An antibody Fv against a carboxymuconolactone decarboxylase family protein

An aspartate on a helix near the target's N terminus faces three arginines of our starting antibody at once. That target is a carboxymuconolactone decarboxylase family protein from Hyphomicrobiales, possibly just one domain of it. Every structure and outcome here comes from computation, not measurement.

The target sequence: MDLERFDKGMDTRKSVLSTEHVENTFRNVNDFTRPLQDMITEICWGQAWADPALDRPRRSILTLGILATLGRFAEFETHLRAGVRNGLTKAELQAMLTHIAVYCGMPIAVECARSMQKVLDAEPM

The starting Fv: VH: QVQLQESGPGLVKPSETLSLTCSVSGASVGKNRWIWIRQPAGKGLEWIGRFLDSEYADYNPSLRSRVTMSVDTSKNQFSLKLTSVTAADTAVYYCAREGRAKKKHLRLDYWGQGTLVTVSS VL: DIQMTQSPATLSASVGDRVSITCRASQSISDRLAWYQQKPGKAPKLLIYKASTLQSGVPSRFSGSGSGSEFTLTISSLQPDDFAIYYCQQLKYSPLTFGQGTKVEIK

Predicted starting complex, target first:
Amino acid sequence: MDLERFDKGMDTRKSVLSTEHVENTFRNVNDFTRPLQDMITEICWGQAWADPALDRPRRSILTLGILATLGRFAEFETHLRAGVRNGLTKAELQAMLTHIAVYCGMPIAVECARSMQKVLDAEPM
Amino acid sequence: QVQLQESGPGLVKPSETLSLTCSVSGASVGKNRWIWIRQPAGKGLEWIGRFLDSEYADYNPSLRSRVTMSVDTSKNQFSLKLTSVTAADTAVYYCAREGRAKKKHLRLDYWGQGTLVTVSS
Amino acid sequence: DIQMTQSPATLSASVGDRVSITCRASQSISDRLAWYQQKPGKAPKLLIYKASTLQSGVPSRFSGSGSGSEFTLTISSLQPDDFAIYYCQQLKYSPLTFGQGTKVEIK
Repeated sequence: MDLERFDKGMDTRKSVLSTEHVENTFRNVNDFTRPLQDMITEICWGQAWADPALDRPRRSILTLGILATLGRFAEFETHLRAGVRNGLTKAELQAMLTHIAVYCGMPIAVECARSMQKVLDAEPM
Repeated sequence: QVQLQESGPGLVKPSETLSLTCSVSGASVGKNRWIWIRQPAGKGLEWIGRFLDSEYADYNPSLRSRVTMSVDTSKNQFSLKLTSVTAADTAVYYCAREGRAKKKHLRLDYWGQGTLVTVSS
Repeated sequence: DIQMTQSPATLSASVGDRVSITCRASQSISDRLAWYQQKPGKAPKLLIYKASTLQSGVPSRFSGSGSGSEFTLTISSLQPDDFAIYYCQQLKYSPLTFGQGTKVEIK
């Protein structure tokens, strides 16, 4: 495990998702899942998300589009909360919803809309 | 000036738990990262682990199943526990600060004086 | 794990000598290498980090060189205070690992 990349990844992960979210993730880790979580921290967060070439709001939009396409709505909600925390606006979320409907189809867009409403009801913009 | 001082029992019986505390002055224990290292008599240095926060510590795989680190911010101390000790755990134990030069370059810039722990009946 | 191998294990030298200690890593660690000095009954003292950067308060007769997998600590003119054991340590990968040590003693 590359220590400098891992440490940068932990700082980035906490900054994007929140300290509380990340602490809860590691509280629930066990010996079987720990290697995967360490790789996520080092590579996903320490290399990809730590790269300033794509700023956080734009990177969140990209990530949400990918998760919607894959039907990963639990992770979609996590990254939606992060995106709102990092500056995504209601207008941008609505535009994303339309874009997802056009490229992924209406059933996926309806699920995304349901997740967006759930997050927005809990954390008003 | 940052100063570290180890404390704990000098003698521990086999199969019991070794417990050590590092008292920190000149820095906040909650805002720094901490390391435990040990050295058996006449031998080299072995890294035990690094403490990042209450939910994450990174331990040497050879000790992982027996070691726990923790922090007490109210006393400005951090601690090591090592369970099920044997004579092989007899060593001088050091605490150290994991510092960073220019936010990138890890270094162990401050060390405690060390404390001898003997595992014997 | 990254294995750190020091050579020589023991080095006999006289005051004023130029001495060098070599440290080899089992794989590339870039420049993430530190050197420590340890005297009997004392904690290790950081001399050099990032392979060649001198720690504050360390005499300029100490210098480090190397990158990748091979590194050298040099003492340009050995002083009486320099008779000790020297350790290298890699800091690129977990677990952090140390060389086995090099004892520098009076000839």

Numbering runs sequentially along each chain. Binder residues carry HC or LC, for heavy or light chain, and unlabelled residues are the target's. Our aspartate is Asp7, paired with HC Arg33, Arg50 and Arg100. The light chain covers Met1 through Glu4, while CDR-H2 reaches Phe6, Met10, Phe26 and their polar neighbors. Each candidate is compared with its parent, the best design so far.

With HC E55F/R107I, predicted binding is improved. In CDR-H2, HC Glu55 forms a salt bridge with Arg27 but lies against the acidic Glu23. Phenylalanine gives up that bridge and packs on Met10, Lys14, Val22, Glu23 and Phe26, a largely greasy surface that plausibly suits a ring. HC position 107 has no steady contact either way, though its contribution cannot be excluded. This becomes the parent.

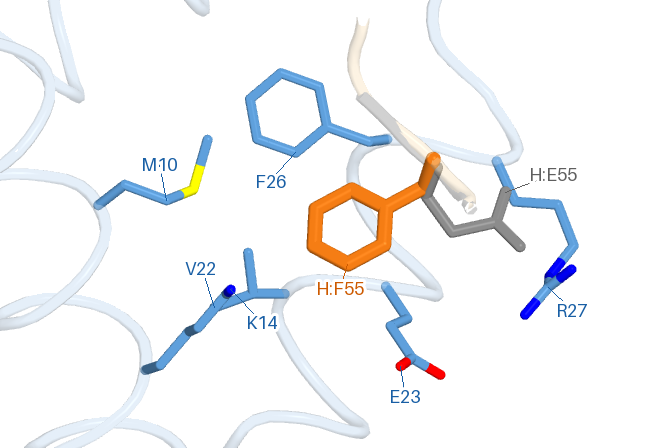
HC E55F near Met10, Val22 and Phe26, with the old side chain gray, the new one orange and target residues blue. The close-ups each come from a single predicted structure, whose polar contacts are dashed; the text goes by what most predictions agree on, which may be fewer bonds.

For HC Y56R/E98K, predicted binding is far weaker. The parent's HC Tyr56 packs on Phe6, Met10 and Phe26 and hydrogen-bonds to Arg34 and Asp38, while HC Glu98 in CDR-H3 sits near Asp7. The candidate cannot be placed reliably, so its contacts are unknown. Putting a charge in place of that ring is a likely cost.

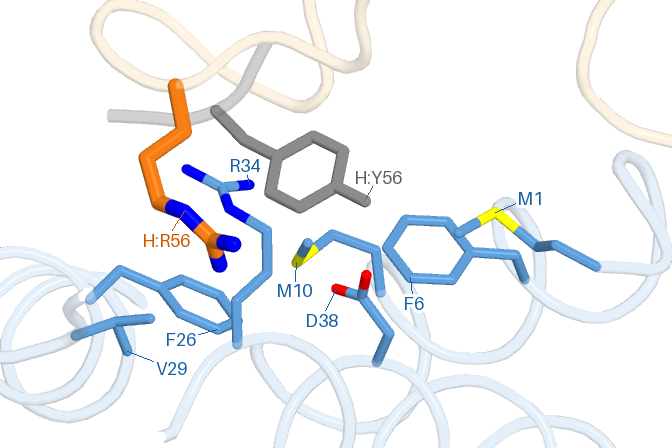
HC Y56R with Phe6, Met10, Phe26, Arg34 and Asp38.

The pair HC F55W/LC K92L is computed to be unfavorable. Tryptophan touches the same residues as phenylalanine, so its bulk reaches nothing new. In CDR-L3, leucine keeps the backbone hydrogen bond to Leu3 but loses lysine's salt bridge to Asp2, and LC Ser94 loses its backbone bond to Met1. Either substitution could be responsible.

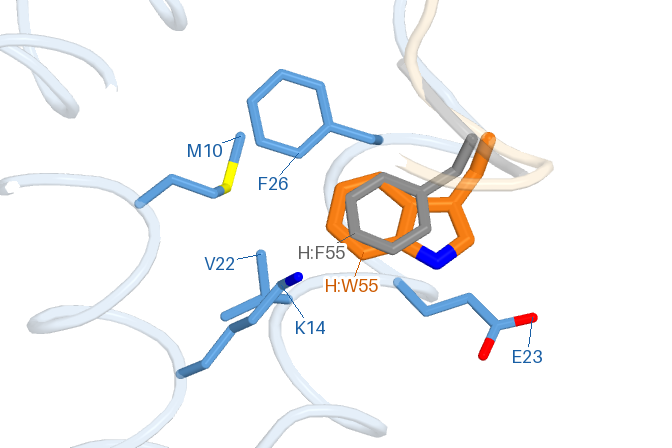
HC F55W with Met10, Lys14, Val22, Glu23 and Phe26.

HC R33G/LC Y93I leaves predicted binding essentially unchanged. Glycine removes the CDR-H1 salt bridges to Asp7 and Asp11, and isoleucine only grazes Met1 and Leu3 where tyrosine rests on Asp2. Those bridges appear dispensable, perhaps because Asp7 has other partners. The parent stays.

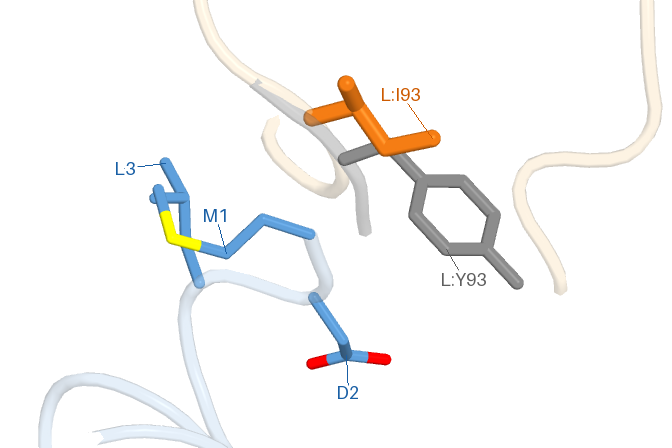
LC Y93I with Met1, Asp2 and Leu3.

Predicted affinity is lower for HC D53W/E98K. Tryptophan trades HC Asp53's salt bridge with Lys14 for a hydrogen bond to Glu23 and packing on the surface HC Phe55 already uses. HC Phe55 loses Lys14 and Val22, and HC Tyr56 loses Phe6, which suggests crowding. HC Lys98 gains a salt bridge to Asp7, but the pair is still not kept.

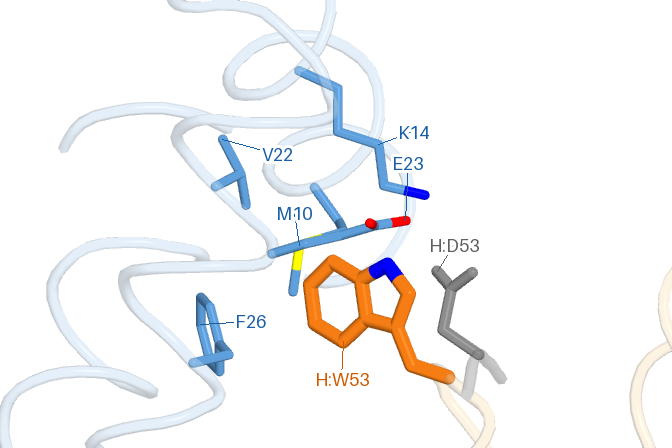
HC D53W with Met10, Lys14, Val22, Glu23 and Phe26.

HC R33K/L106Y is expected to be a stronger binder. HC Leu106 in CDR-H3 hardly reaches Leu3 and Glu4, whereas tyrosine packs on both and on Asp7, to which it also hydrogen-bonds. A ring with a polar tip seems well matched to this mixed surface. HC Lys33 keeps the bridge to Asp7 and drops the one to Asp11. Both substitutions enter the parent.

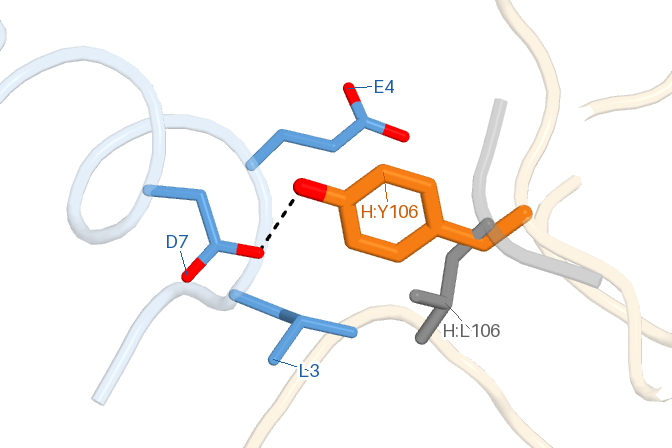
HC L106Y with Leu3, Glu4 and Asp7.

With HC A57V/LC Y93R, predicted binding is about the same. HC position 57 bonds to Arg34 through its backbone, which valine preserves. LC Arg93 keeps Met1, loses Asp2 and approaches the like-charged Arg5, while framework HC Arg64 gains a salt bridge to Asp31 but nears Arg34. These shifts may cancel, and we keep the parent.

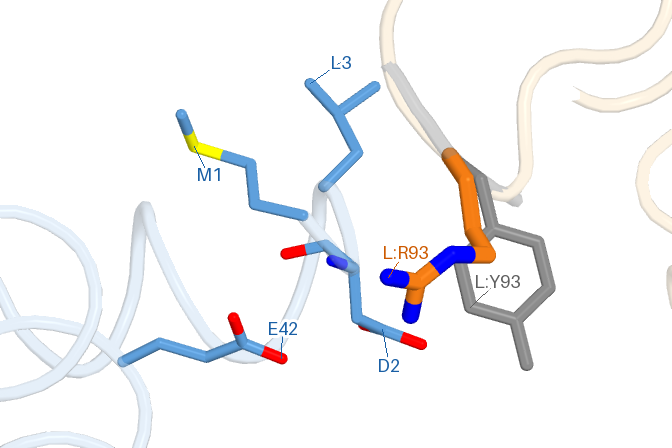
LC Y93R with Met1, Asp2, Leu3 and Glu42.

Predicted binding is reduced by HC K33H/Y56W. Histidine barely reaches Asp7, losing lysine's salt bridge. Tryptophan retains tyrosine's packing and the hydrogen bond to Asp38, but not the bond to Arg34. Since glycine was tolerated at HC position 33 earlier, the ring swap is the likelier cause.

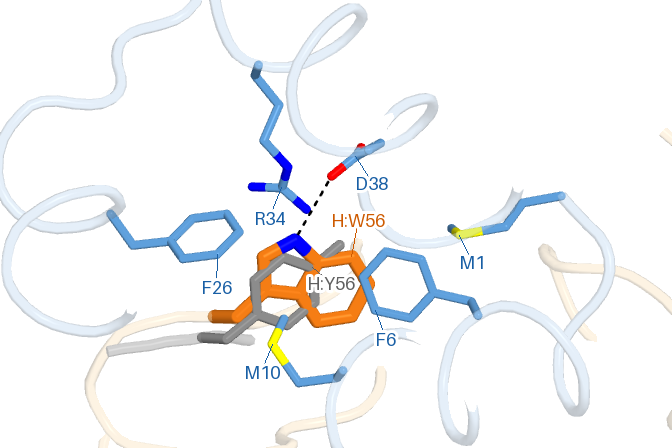
HC Y56W with Phe6, Met10, Phe26, Arg34 and Asp38.

HC D53E/Y106D is computed to be strongly unfavorable. HC Glu53 still pairs with Lys14 but comes close to Asp11. HC Asp106 gives up tyrosine's packing and hydrogen bond and sets a negative charge beside Asp7. Both therefore bring acid toward acid, probably compounding the loss of the ring.

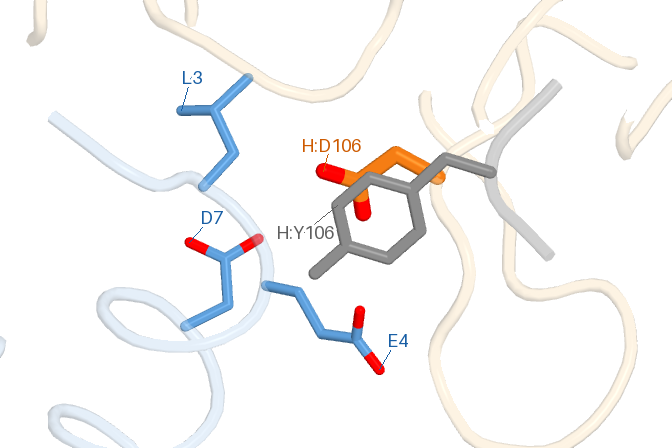
HC Y106D with Leu3, Glu4 and Asp7.

Predicted affinity is much lower with HC Y106S/LC L96W. Serine has a hydroxyl but lacks tyrosine's reach, and only brushes Asp7. LC Trp96 packs on Leu3 as leucine does. No charge is added here, which suggests the missing ring is itself costly, although tryptophan's bulk may contribute.

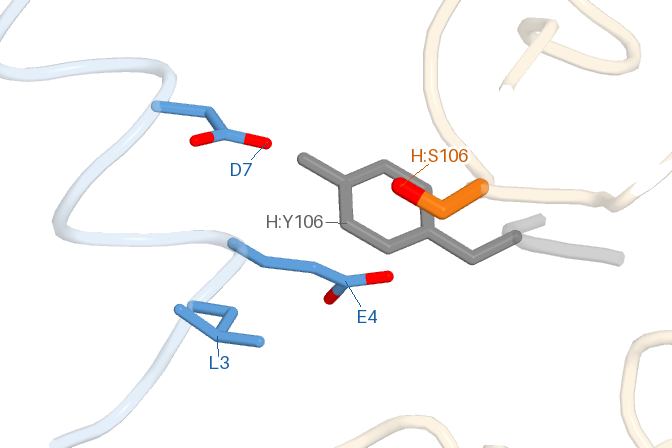
HC Y106S with Leu3, Glu4 and Asp7.

HC S54R/Y56G is expected to be a weaker binder. Glycine abandons tyrosine's hydrophobic packing and both hydrogen bonds, and neighboring HC Ala57 loses its backbone bond to Arg34. HC Ser54 scarcely touches Glu23, and its replacement lands near Arg27, where repulsion may add to the cost.

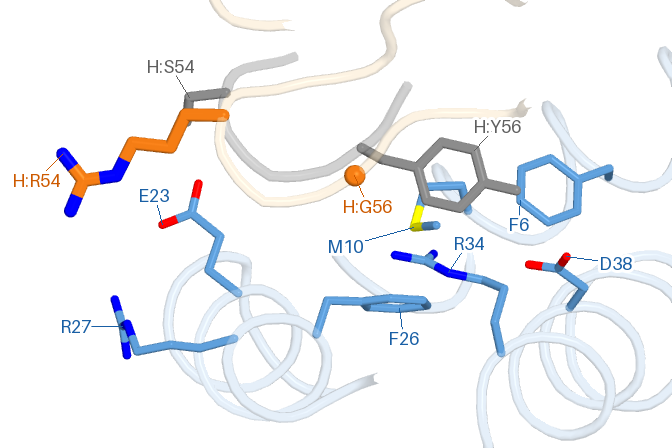
HC S54R/Y56G with Phe6, Met10, Glu23, Phe26, Arg27, Arg34 and Asp38.

For HC D53A/LC Y93N, predicted binding is effectively unchanged. Alanine loses the salt bridge to Lys14, and asparagine keeps Met1 while releasing Asp2. Neither lost contact seems essential, but the parent stands.

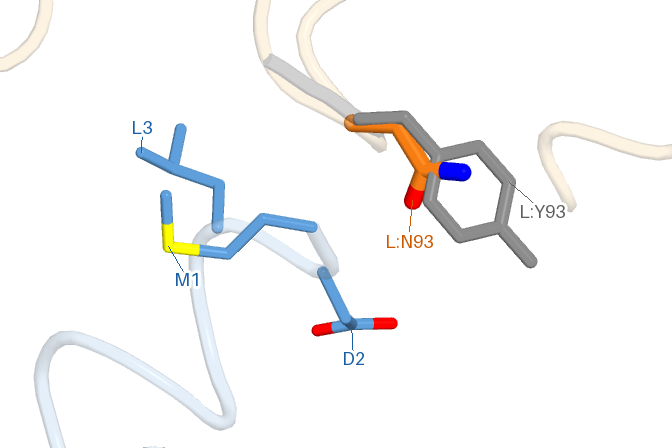
LC Y93N with Met1, Asp2 and Leu3.

Predicted binding is weaker with HC D53Q/A57E. Glutamine turns the Lys14 salt bridge into a hydrogen bond, and HC Glu57 keeps the backbone bond to Arg34. HC Arg64 moves near Arg34, but that also happened in a neutral candidate. The contacts do not readily explain this result.

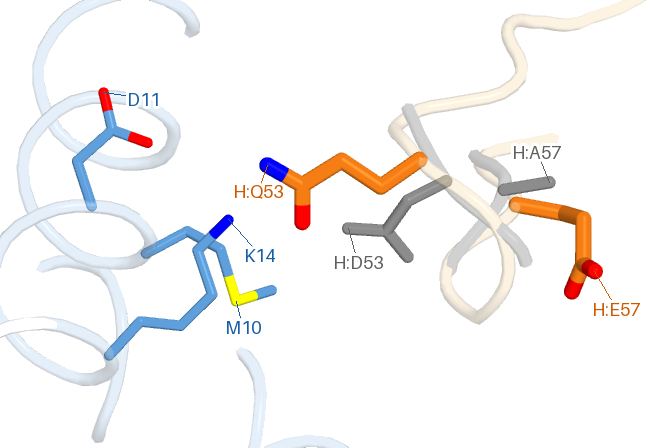
HC D53Q/A57E with Met10, Asp11 and Lys14.

The combination HC Y56H/LC Y93F gives lower predicted affinity. Histidine still packs on Phe6, Met10 and Phe26 but no longer bonds to Arg34 or Asp38, and HC Phe55 slips off Lys14 and Val22. LC Phe93 keeps Asp2 and loses Met1. Because that position has tolerated larger changes, the shorter ring at HC position 56 is the main suspect.

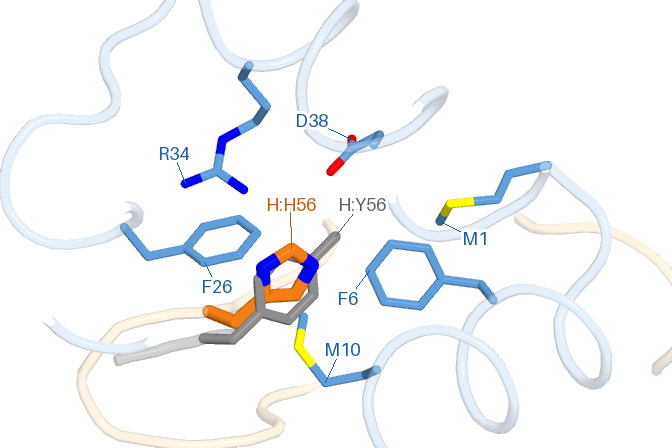
HC Y56H with Phe6, Met10, Phe26, Arg34 and Asp38.

HC L52T/E98M is computed to be favorable. HC position 52 only grazes Asp7, before and after. Methionine removes the negative charge that HC Glu98 holds near Asp7 and lightly touches Leu3. Relief of repulsion is a reasonable inference, though HC Lys33 now packs on Asp7 without a salt bridge, and neither substitution is tested alone. This is the new parent.

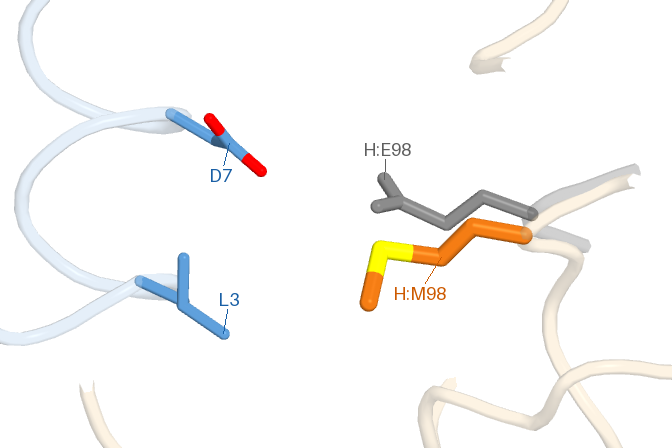
HC E98M with Leu3 and Asp7.

With HC F55I/LC Y93I, predicted binding is reduced. HC Ile55 keeps Lys14 and Glu23 but loses Met10, Val22 and Phe26, while LC Ile93 just skims Met1 and Asp2. The light chain substitution appeared earlier in a neutral candidate, so the lost hydrophobic packing probably matters more.

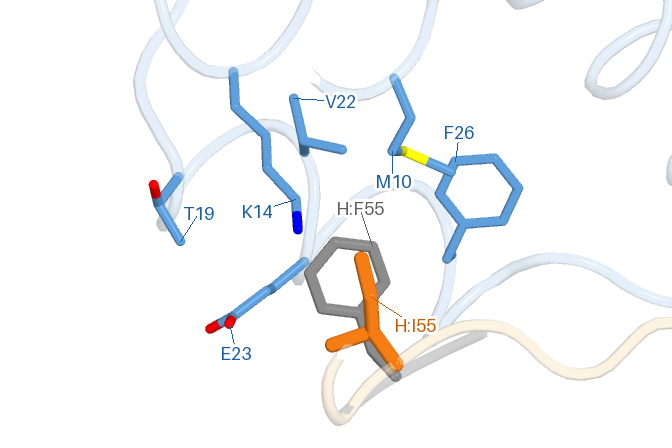
HC F55I with Met10, Lys14, Val22, Glu23 and Phe26.

The best design overall carries HC R33K/L52T/E55F/E98M/L106Y/R107I with the original light chain. Its interface is confidently modelled, and its predicted binding is far stronger than that of the starting Fv.

Its sequence: VH: QVQLQESGPGLVKPSETLSLTCSVSGASVGKNKWIWIRQPAGKGLEWIGRFTDSFYADYNPSLRSRVTMSVDTSKNQFSLKLTSVTAADTAVYYCARMGRAKKKHYILDYWGQGTLVTVSS VL: DIQMTQSPATLSASVGDRVSITCRASQSISDRLAWYQQKPGKAPKLLIYKASTLQSGVPSRFSGSGSGSEFTLTISSLQPDDFAIYYCQQLKYSPLTFGQGTKVEIK

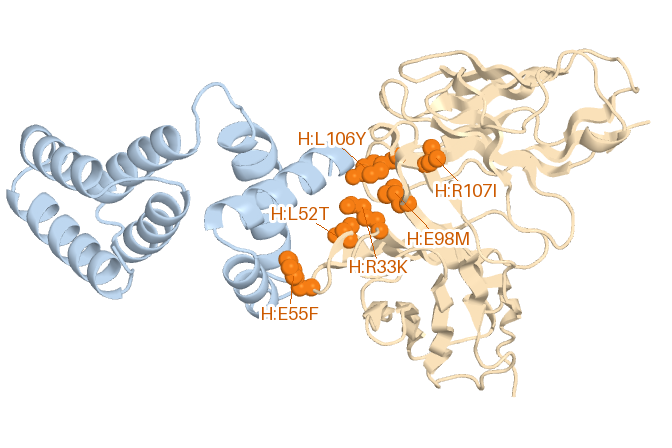
The final complex, with the target pale blue, the binder pale orange and side chains that differ from the start as orange spheres.

So what does this target want? Substitutions always come in pairs, so individual credit is inferred, but the predictions favor three aromatic residues. They are phenylalanine at HC position 55 against Met10, Val22 and Phe26, tyrosine at HC position 56 spanning the hydrophobic patch to Asp38, and tyrosine at HC position 106 bonding to Asp7. Around them, the favored design keeps HC Arg50 on Asp7, LC Arg32 on Glu4, LC Lys92 on Asp2 and the CDR-L3 backbone bonds to Met1 and Leu3, with a neutral residue at HC position 98. HC position 33 and LC position 93 appear more forgiving. The predictions argue against acids near Asp7, a bulky ring at HC position 53, and shrinking any of the three aromatics, and tryptophan offers no computed advantage at HC position 55 or 56.